Engineer: How does the starting design sit? It is a 63-residue minibinder against a bacterial N-acetylmuramoyl-L-alanine amidase.

Target: MDWEHETDKWPFVKAKHFNAIKDVRDVRLIVIHSMEAPEKGDTAEAVAKYFATTATEASAHLCVDNNSIIQCVLDNDVAWAAPGANHDGVHIELAGYAKQEEKEWLDAYSVLVLENAAEATAQYCLKYLIPIRHLTDAQLNVKSNRGIVSHAQVSKVFKKSTHTDPGSGFPWDHFMSRVLEKFNQRKKLLGLN

Starting binder: MSLDEINYELVKSYRRAKKIIQRLKKSGNPSEETKRLIRALEFPKKPLLAVILFLQERIRRQS

Backbone model:
């Protein structure tokens, strides 16, 4: 009956800065960010509280650490996360630092961060009908293309900021394999083969 | 037309149908005629979704 492939209902801590959208917003991009915050069990909550109270004009849809996914901006609303991709993106902040090498992104803490981020990403790919692929810079620059990108790519392609997260050490092959597996598991649970 | 362009157009159509249905449901007390229109708009969504998911797997494999 319903076409809805909604995400899980994650705990909500409302960000101070966002744009409320009255109509249905199309999302073509899932944008991966690093928080530049310590890797602790309460990091997602701490960053969510920061977005809720900061005077800085910044927000994201999700904050993800090793044990939590916290939503800060409703899916349909625009987060103030990455100029050039705010209007058409869903923005996920991962506990960790852009300076992390691949081995650090795959350590005991970070592998759980990636599991939670991949779960959320897979749910958004189903909700917004986004192919499970990491876009090249050239593909990102074509508005008809849908996929997963880094904040660094948004900055580089649209030239409205200079962010480098989640960094060159981010294990894209690992992350994308986890997204694909979780996407396929969700399709099976929903009877979409 | 590229696979990406086809995907863009099909996803756009799918999401437009969803948007129209949500607007019709927001009336809060839809007439029987409105309920029939909602069901009619929902009829093509299943085959369209199946085509979209098939296409997106093709796009992923070519990435």

Analyst: Every structure and binding effect here is a prediction, not a measurement. Two binder helices lie across mostly loop residues. The binder's Val11, Tyr14, Leu49, Ile52 and Gln56 surround target Leu129, while its Asp4 and Arg15 form salt bridges with target Arg133 and Asp26. This design is our first template, the best so far, against which changes are judged.

Engineer: Do Tyr8Thr, Ile59Gly and Arg60Ser reduce predicted affinity?

Analyst: Yes, sharply, so the template stays. The original side chains rest against target Ser144, Pro131, Arg133, Ile132 and Leu180; the new design has no reliable placement. All three shrink, and glycine can destabilize a helix, but their effects can't be separated.

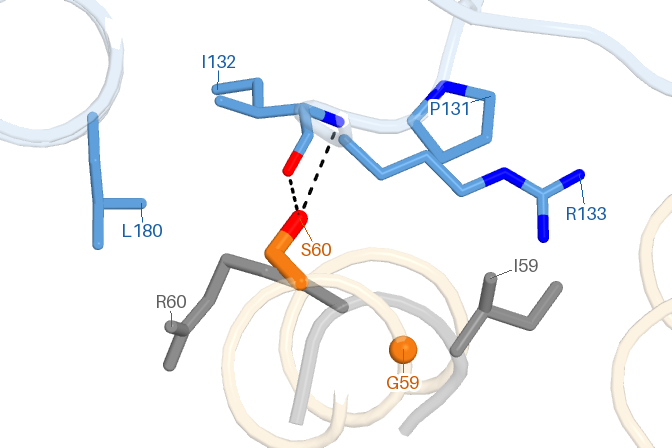
Arg60Ser and Ile59Gly near target Pro131, Ile132, Arg133 and Leu180, with old side chains gray, new ones orange and target residues blue. Here and below, any dashes link polar atoms that lie close in one sampled model; a bond that most other predictions lack is treated as absent in the text.

Engineer: Tell me what Asn7Gln and Gln56Asn do to predicted affinity.

Analyst: They leave it about unchanged, and aren't kept. The shorter Asn56 retains the hydrogen bond to target Leu129's backbone but stops nestling against that residue. Position 7, previously marginal, also bonds to that backbone and meets target Pro131, perhaps compensating.

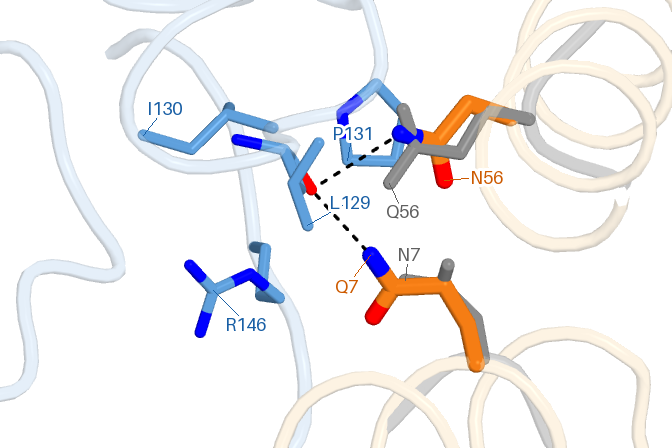
Gln56Asn and Asn7Gln near target Leu129, Pro131 and Arg146.

Engineer: Is the predicted effect of Asn7Asp, Tyr14Leu, Glu42Lys and Pro44Val positive, negative or null?

Analyst: Essentially null, so the template stands. Leu14 still touches target Trp3, but loses tyrosine's hydrogen bond to its backbone and the contact with target Leu129. Asp7 gains a salt bridge to target Arg146, a possible offset. Positions 42 and 44 lose only glancing contacts.

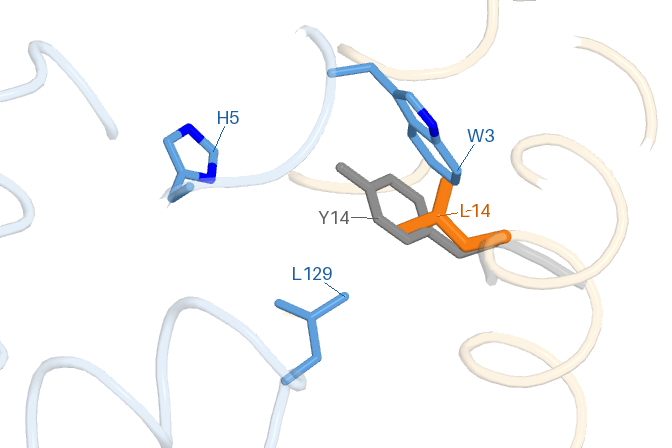
Tyr14Leu near target Trp3 and Leu129.

Engineer: Gain, loss or no change from Glu5Asp and Gln56Leu?

Analyst: No real change is predicted, and neither is kept. Position 5 stays off the interface. Leucine can't make glutamine's hydrogen bond, and position 56 leaves target Leu129 and Pro131. The binder also sits differently, so this says little about that bond's value.

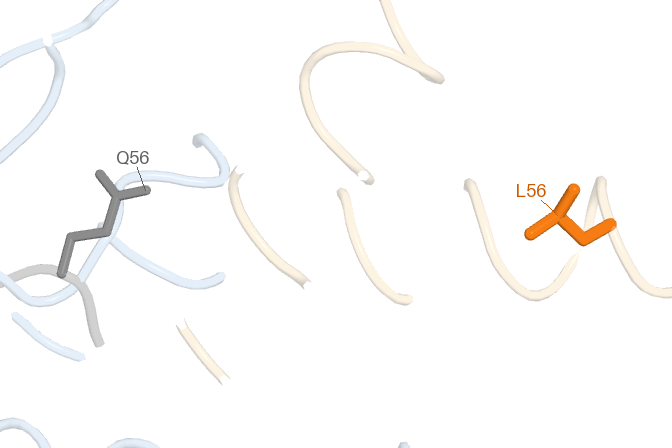
Gln56Leu, with the old binder laid onto the new pose and no target residue close enough to draw.

Engineer: Would Arg15Gln, Ala17Ile and Arg36Lys tighten or loosen the grip?

Analyst: Tighten it, by prediction, making this the template. Gln15 gives up the salt bridge to target Asp26, position 17 leaves target Trp3, and position 36 stays clear of the target. Other contacts with target Trp3 and Leu129 fade too, so the contacts don't explain the gain.

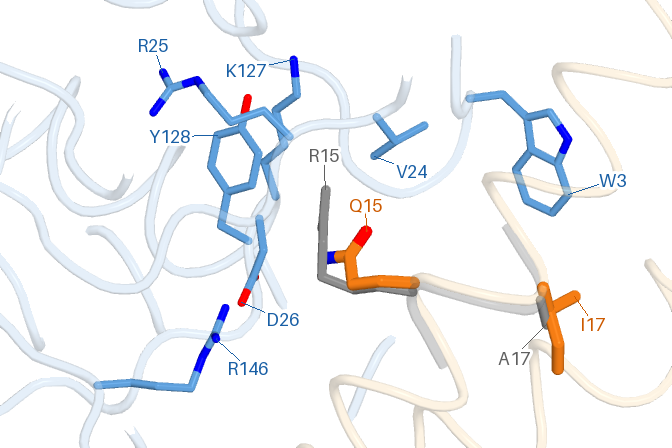
Arg15Gln and Ala17Ile near target Trp3, Val24 and Asp26.

Engineer: Do Leu53Phe and Arg58Lys reduce predicted affinity?

Analyst: No, they raise it, and both carry forward. Leu53 only grazes the target, whereas the larger ring reaches its Leu126, Leu129, Phe183 and Lys187. Binder Leu49 also engages target Trp3 and Leu129. Position 58 makes no lasting contact, so better filling of this largely hydrophobic patch is a plausible, though not isolated, cause.

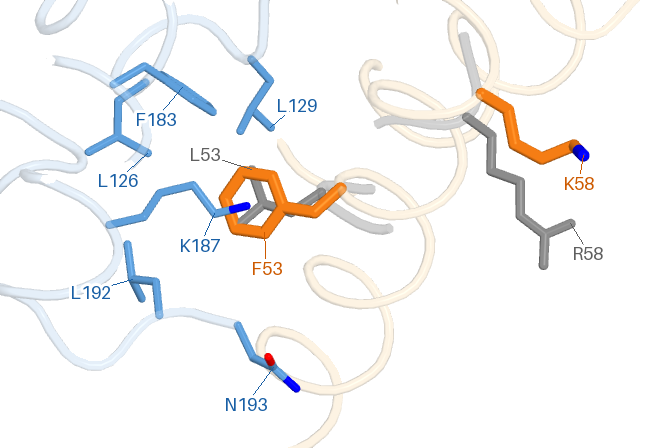
Leu53Phe and Arg58Lys, with target Leu126, Leu129, Phe183 and Lys187.

Engineer: Tell me what Ile20Glu, Phe43Ala, Ala50Leu and Phe53Leu do.

Analyst: They raise predicted affinity, giving a new template. Back as leucine, position 53 keeps only target Lys187, but Leu50 reaches target Leu192, which alanine misses, and binder Leu49 joins it. That hydrophobic contact may make up for the ring. Positions 20 and 43 shed greasy side chains outside the interface and could also contribute.

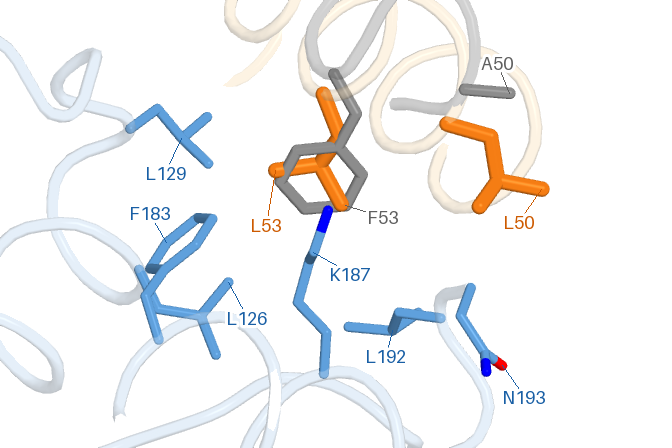
Phe53Leu and Ala50Leu near target Phe183, Lys187 and Leu192.

Engineer: Is the effect of Lys18Tyr, Gln22Tyr and Arg60Ser positive, negative or null?

Analyst: Negative in the prediction, so we keep the template. Lys18 touches only target Glu4, while Tyr18 spreads over target Met1 through Glu4 with backbone hydrogen bonds, and Tyr22 reaches that Met1. Ser60 bonds to target Ile132's backbone but loses arginine's snug fit against Ile132 and Leu180. That loss may outweigh contacts with a potentially floppy chain end.

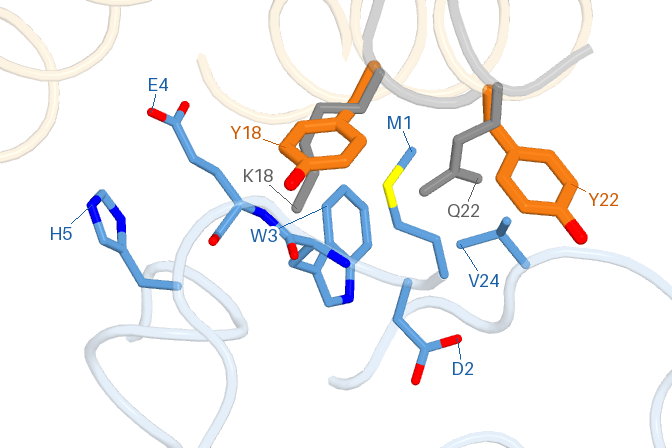
Lys18Tyr and Gln22Tyr near target Met1, Asp2, Trp3 and Glu4.

Engineer: Gain, loss or no change from Ala40Met, Ile52Val and Arg60Ser?

Analyst: A predicted loss, so none is kept. Position 40 stays off the target, and the smaller Val52 still meets target Leu129. Ser60 makes the same trade as before. Its recurrence in weaker designs suggests arginine's long side chain matters, though that change never appears alone.

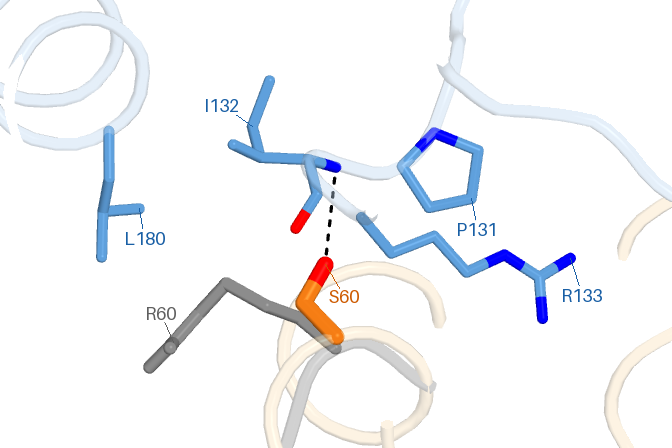
Arg60Ser near target Ile132 and Leu180.

Engineer: Would Glu5Asn, Tyr8Ser and Ser63Glu tighten or loosen the grip?

Analyst: Loosen it, as modelled; the template holds. Asn5 gains a hydrogen bond to target Ser144, position 8 still touches that serine, and position 63 still touches target Arg133. These contacts don't account for the drop, although serine offers much less surface than tyrosine.

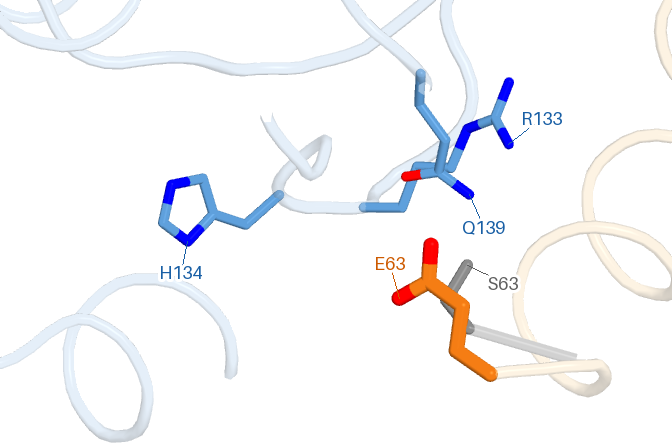
Ser63Glu near target Arg133, His134 and Gln139.

Engineer: Do Asp4Asn and Ser63Asp reduce predicted affinity?

Analyst: Yes, greatly, and both are dropped. Neutral Asn4 hydrogen-bonds to target Arg133 and Asn145 but loses the salt bridge. Asp63 bridges to that arginine instead, while binder Ile59 leaves target Pro131. Placement of the charge seems important: an acid at the binder's tail apparently can't substitute.

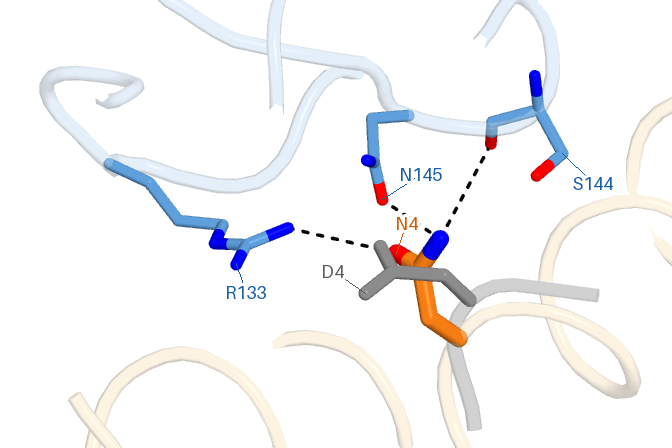
Asp4Asn near target Arg133, Ser144 and Asn145.

Engineer: Tell me what Val11Ala, Tyr14Phe, Leu53Lys and Gln56Asn do.

Analyst: They lower predicted affinity steeply, leaving the template in place. No dependable binding arrangement emerges. In the template, positions 11, 14 and 56 all touch target Leu129, and Tyr14 hydrogen-bonds to target Glu4. Eroding those contacts while placing a positive charge beside target Lys187 may be too much together.

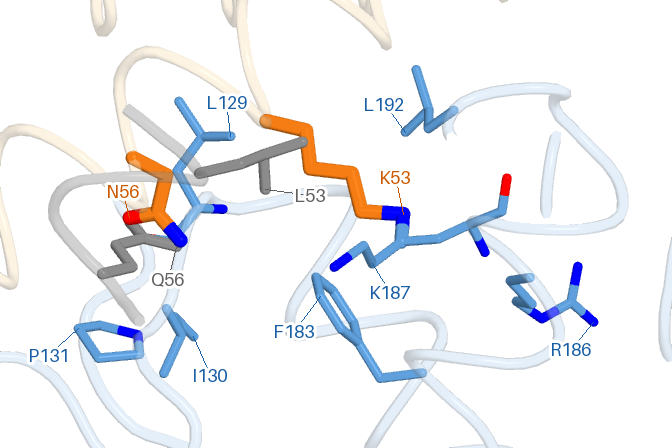
Leu53Lys and Gln56Asn near target Leu129, Pro131, Phe183 and Lys187.

Engineer: Is the effect of Lys46His, Leu50Ala and Leu53Met positive, negative or null?

Analyst: Strongly negative, by prediction, so none carries forward. His46 adds a hydrogen bond to target Trp3, and Met53 extends to target Trp3 and Phe183. But binder positions 49 and 50 both lose target Leu192, and binder Gln56 loses its hydrogen bond to the target backbone. This fits the idea that covering Leu192 helps.

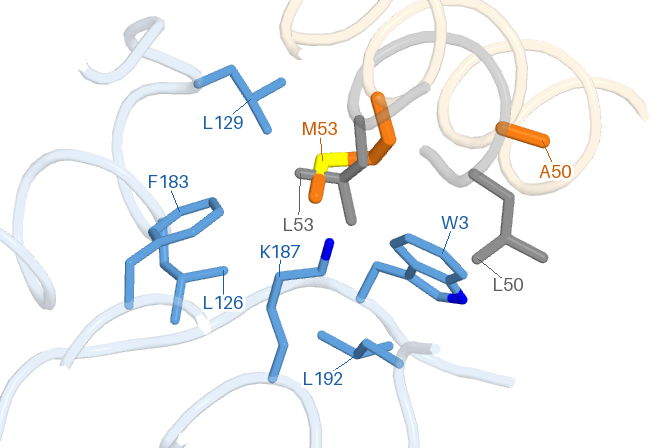
Leu53Met and Leu50Ala near target Trp3, Phe183, Lys187 and Leu192.

Engineer: Gain, loss or no change from Gln15Glu, Lys46Phe, Leu49Phe and Gln56His?

Analyst: A predicted loss; the template remains. Phe46, Phe49 and His56 add target Leu192, Leu126 and Ile130, respectively, but binder Leu50 and Leu53 lose their contacts, perhaps through crowding. Glu15 also loses the hydrogen bond that the template's Gln15 makes to target Asp26, a like charge that may repel it.

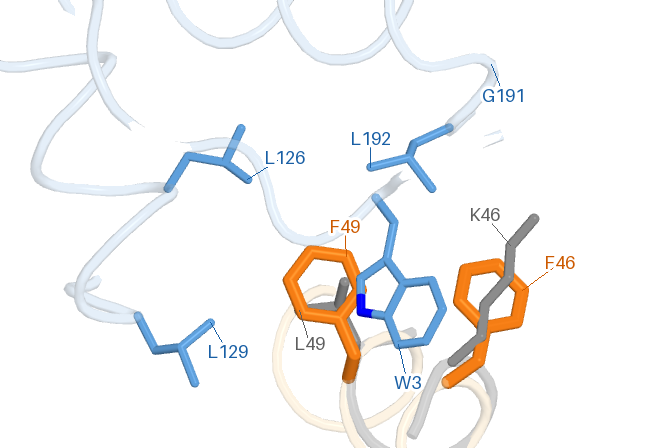
Leu49Phe and Lys46Phe near target Trp3, Leu126, Leu129 and Leu192.

Engineer: Would Tyr14Lys, Lys18Ala and Leu53Ala tighten or loosen the grip?

Analyst: Loosen it markedly, as computed, so they aren't kept. Lys14 retains target Trp3 and Leu129 and forms a salt bridge with target Glu4, but binder Ala18 leaves that glutamate and binder Lys45 loses its bridge to it. Ala53 no longer reaches the target. Rearranged charges and lost hydrophobic bulk could both contribute.

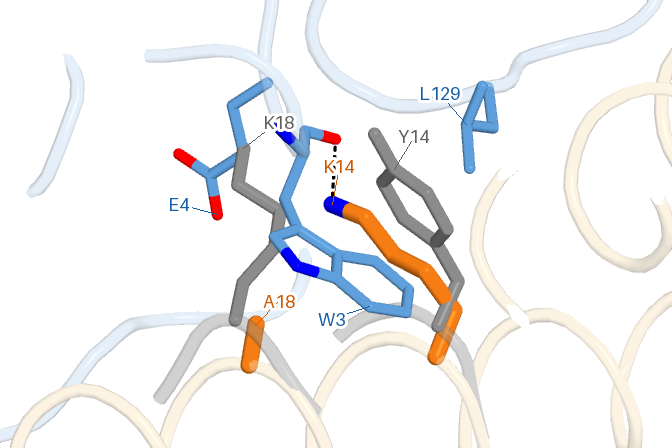
Tyr14Lys and Lys18Ala near target Trp3, Glu4 and Leu129.

Engineer: Which design is best overall?

Analyst: The current template, which carries Arg15Gln, Ala17Ile, Ile20Glu, Arg36Lys, Phe43Ala, Ala50Leu and Arg58Lys. It is predicted to bind far better than the start, with a confidently modelled interface.

Final binder: MSLDEINYELVKSYQRIKKEIQRLKKSGNPSEETKKLIRALEAPKKPLLLVILFLQEKIRRQS

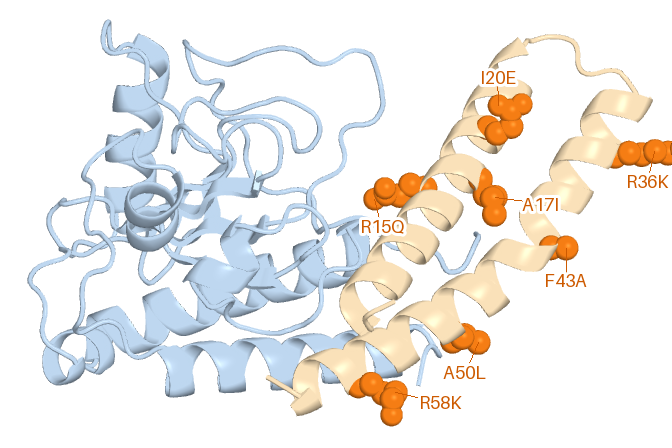
The final complex, with the target pale blue, the binder pale orange and side chains that differ from the start as orange spheres.

Engineer: What does this target want from a binder?

Analyst: The predictions favor hydrophobic cover of target Leu129, Trp3 and Leu192, supplied by binder Val11, Tyr14, Leu49, Leu50 and Ile52, with leucine or phenylalanine at 53. Around that, they favor binder Asp4 pairing with target Arg133, lysines at 18 and 45 near target Glu4, and neutral Gln15 beside target Asp26. They also favor keeping binder Tyr8, Ile59 and Arg60 large, while positions 14 and 56 tolerate some substitutions.

With changes always grouped, the cautions are inferences: avoid neutralizing position 4, shrinking 50, 53 or 60, putting a positive charge at 53, or crowding rings into 46 and 49. Extra contacts alone don't ensure higher predicted affinity.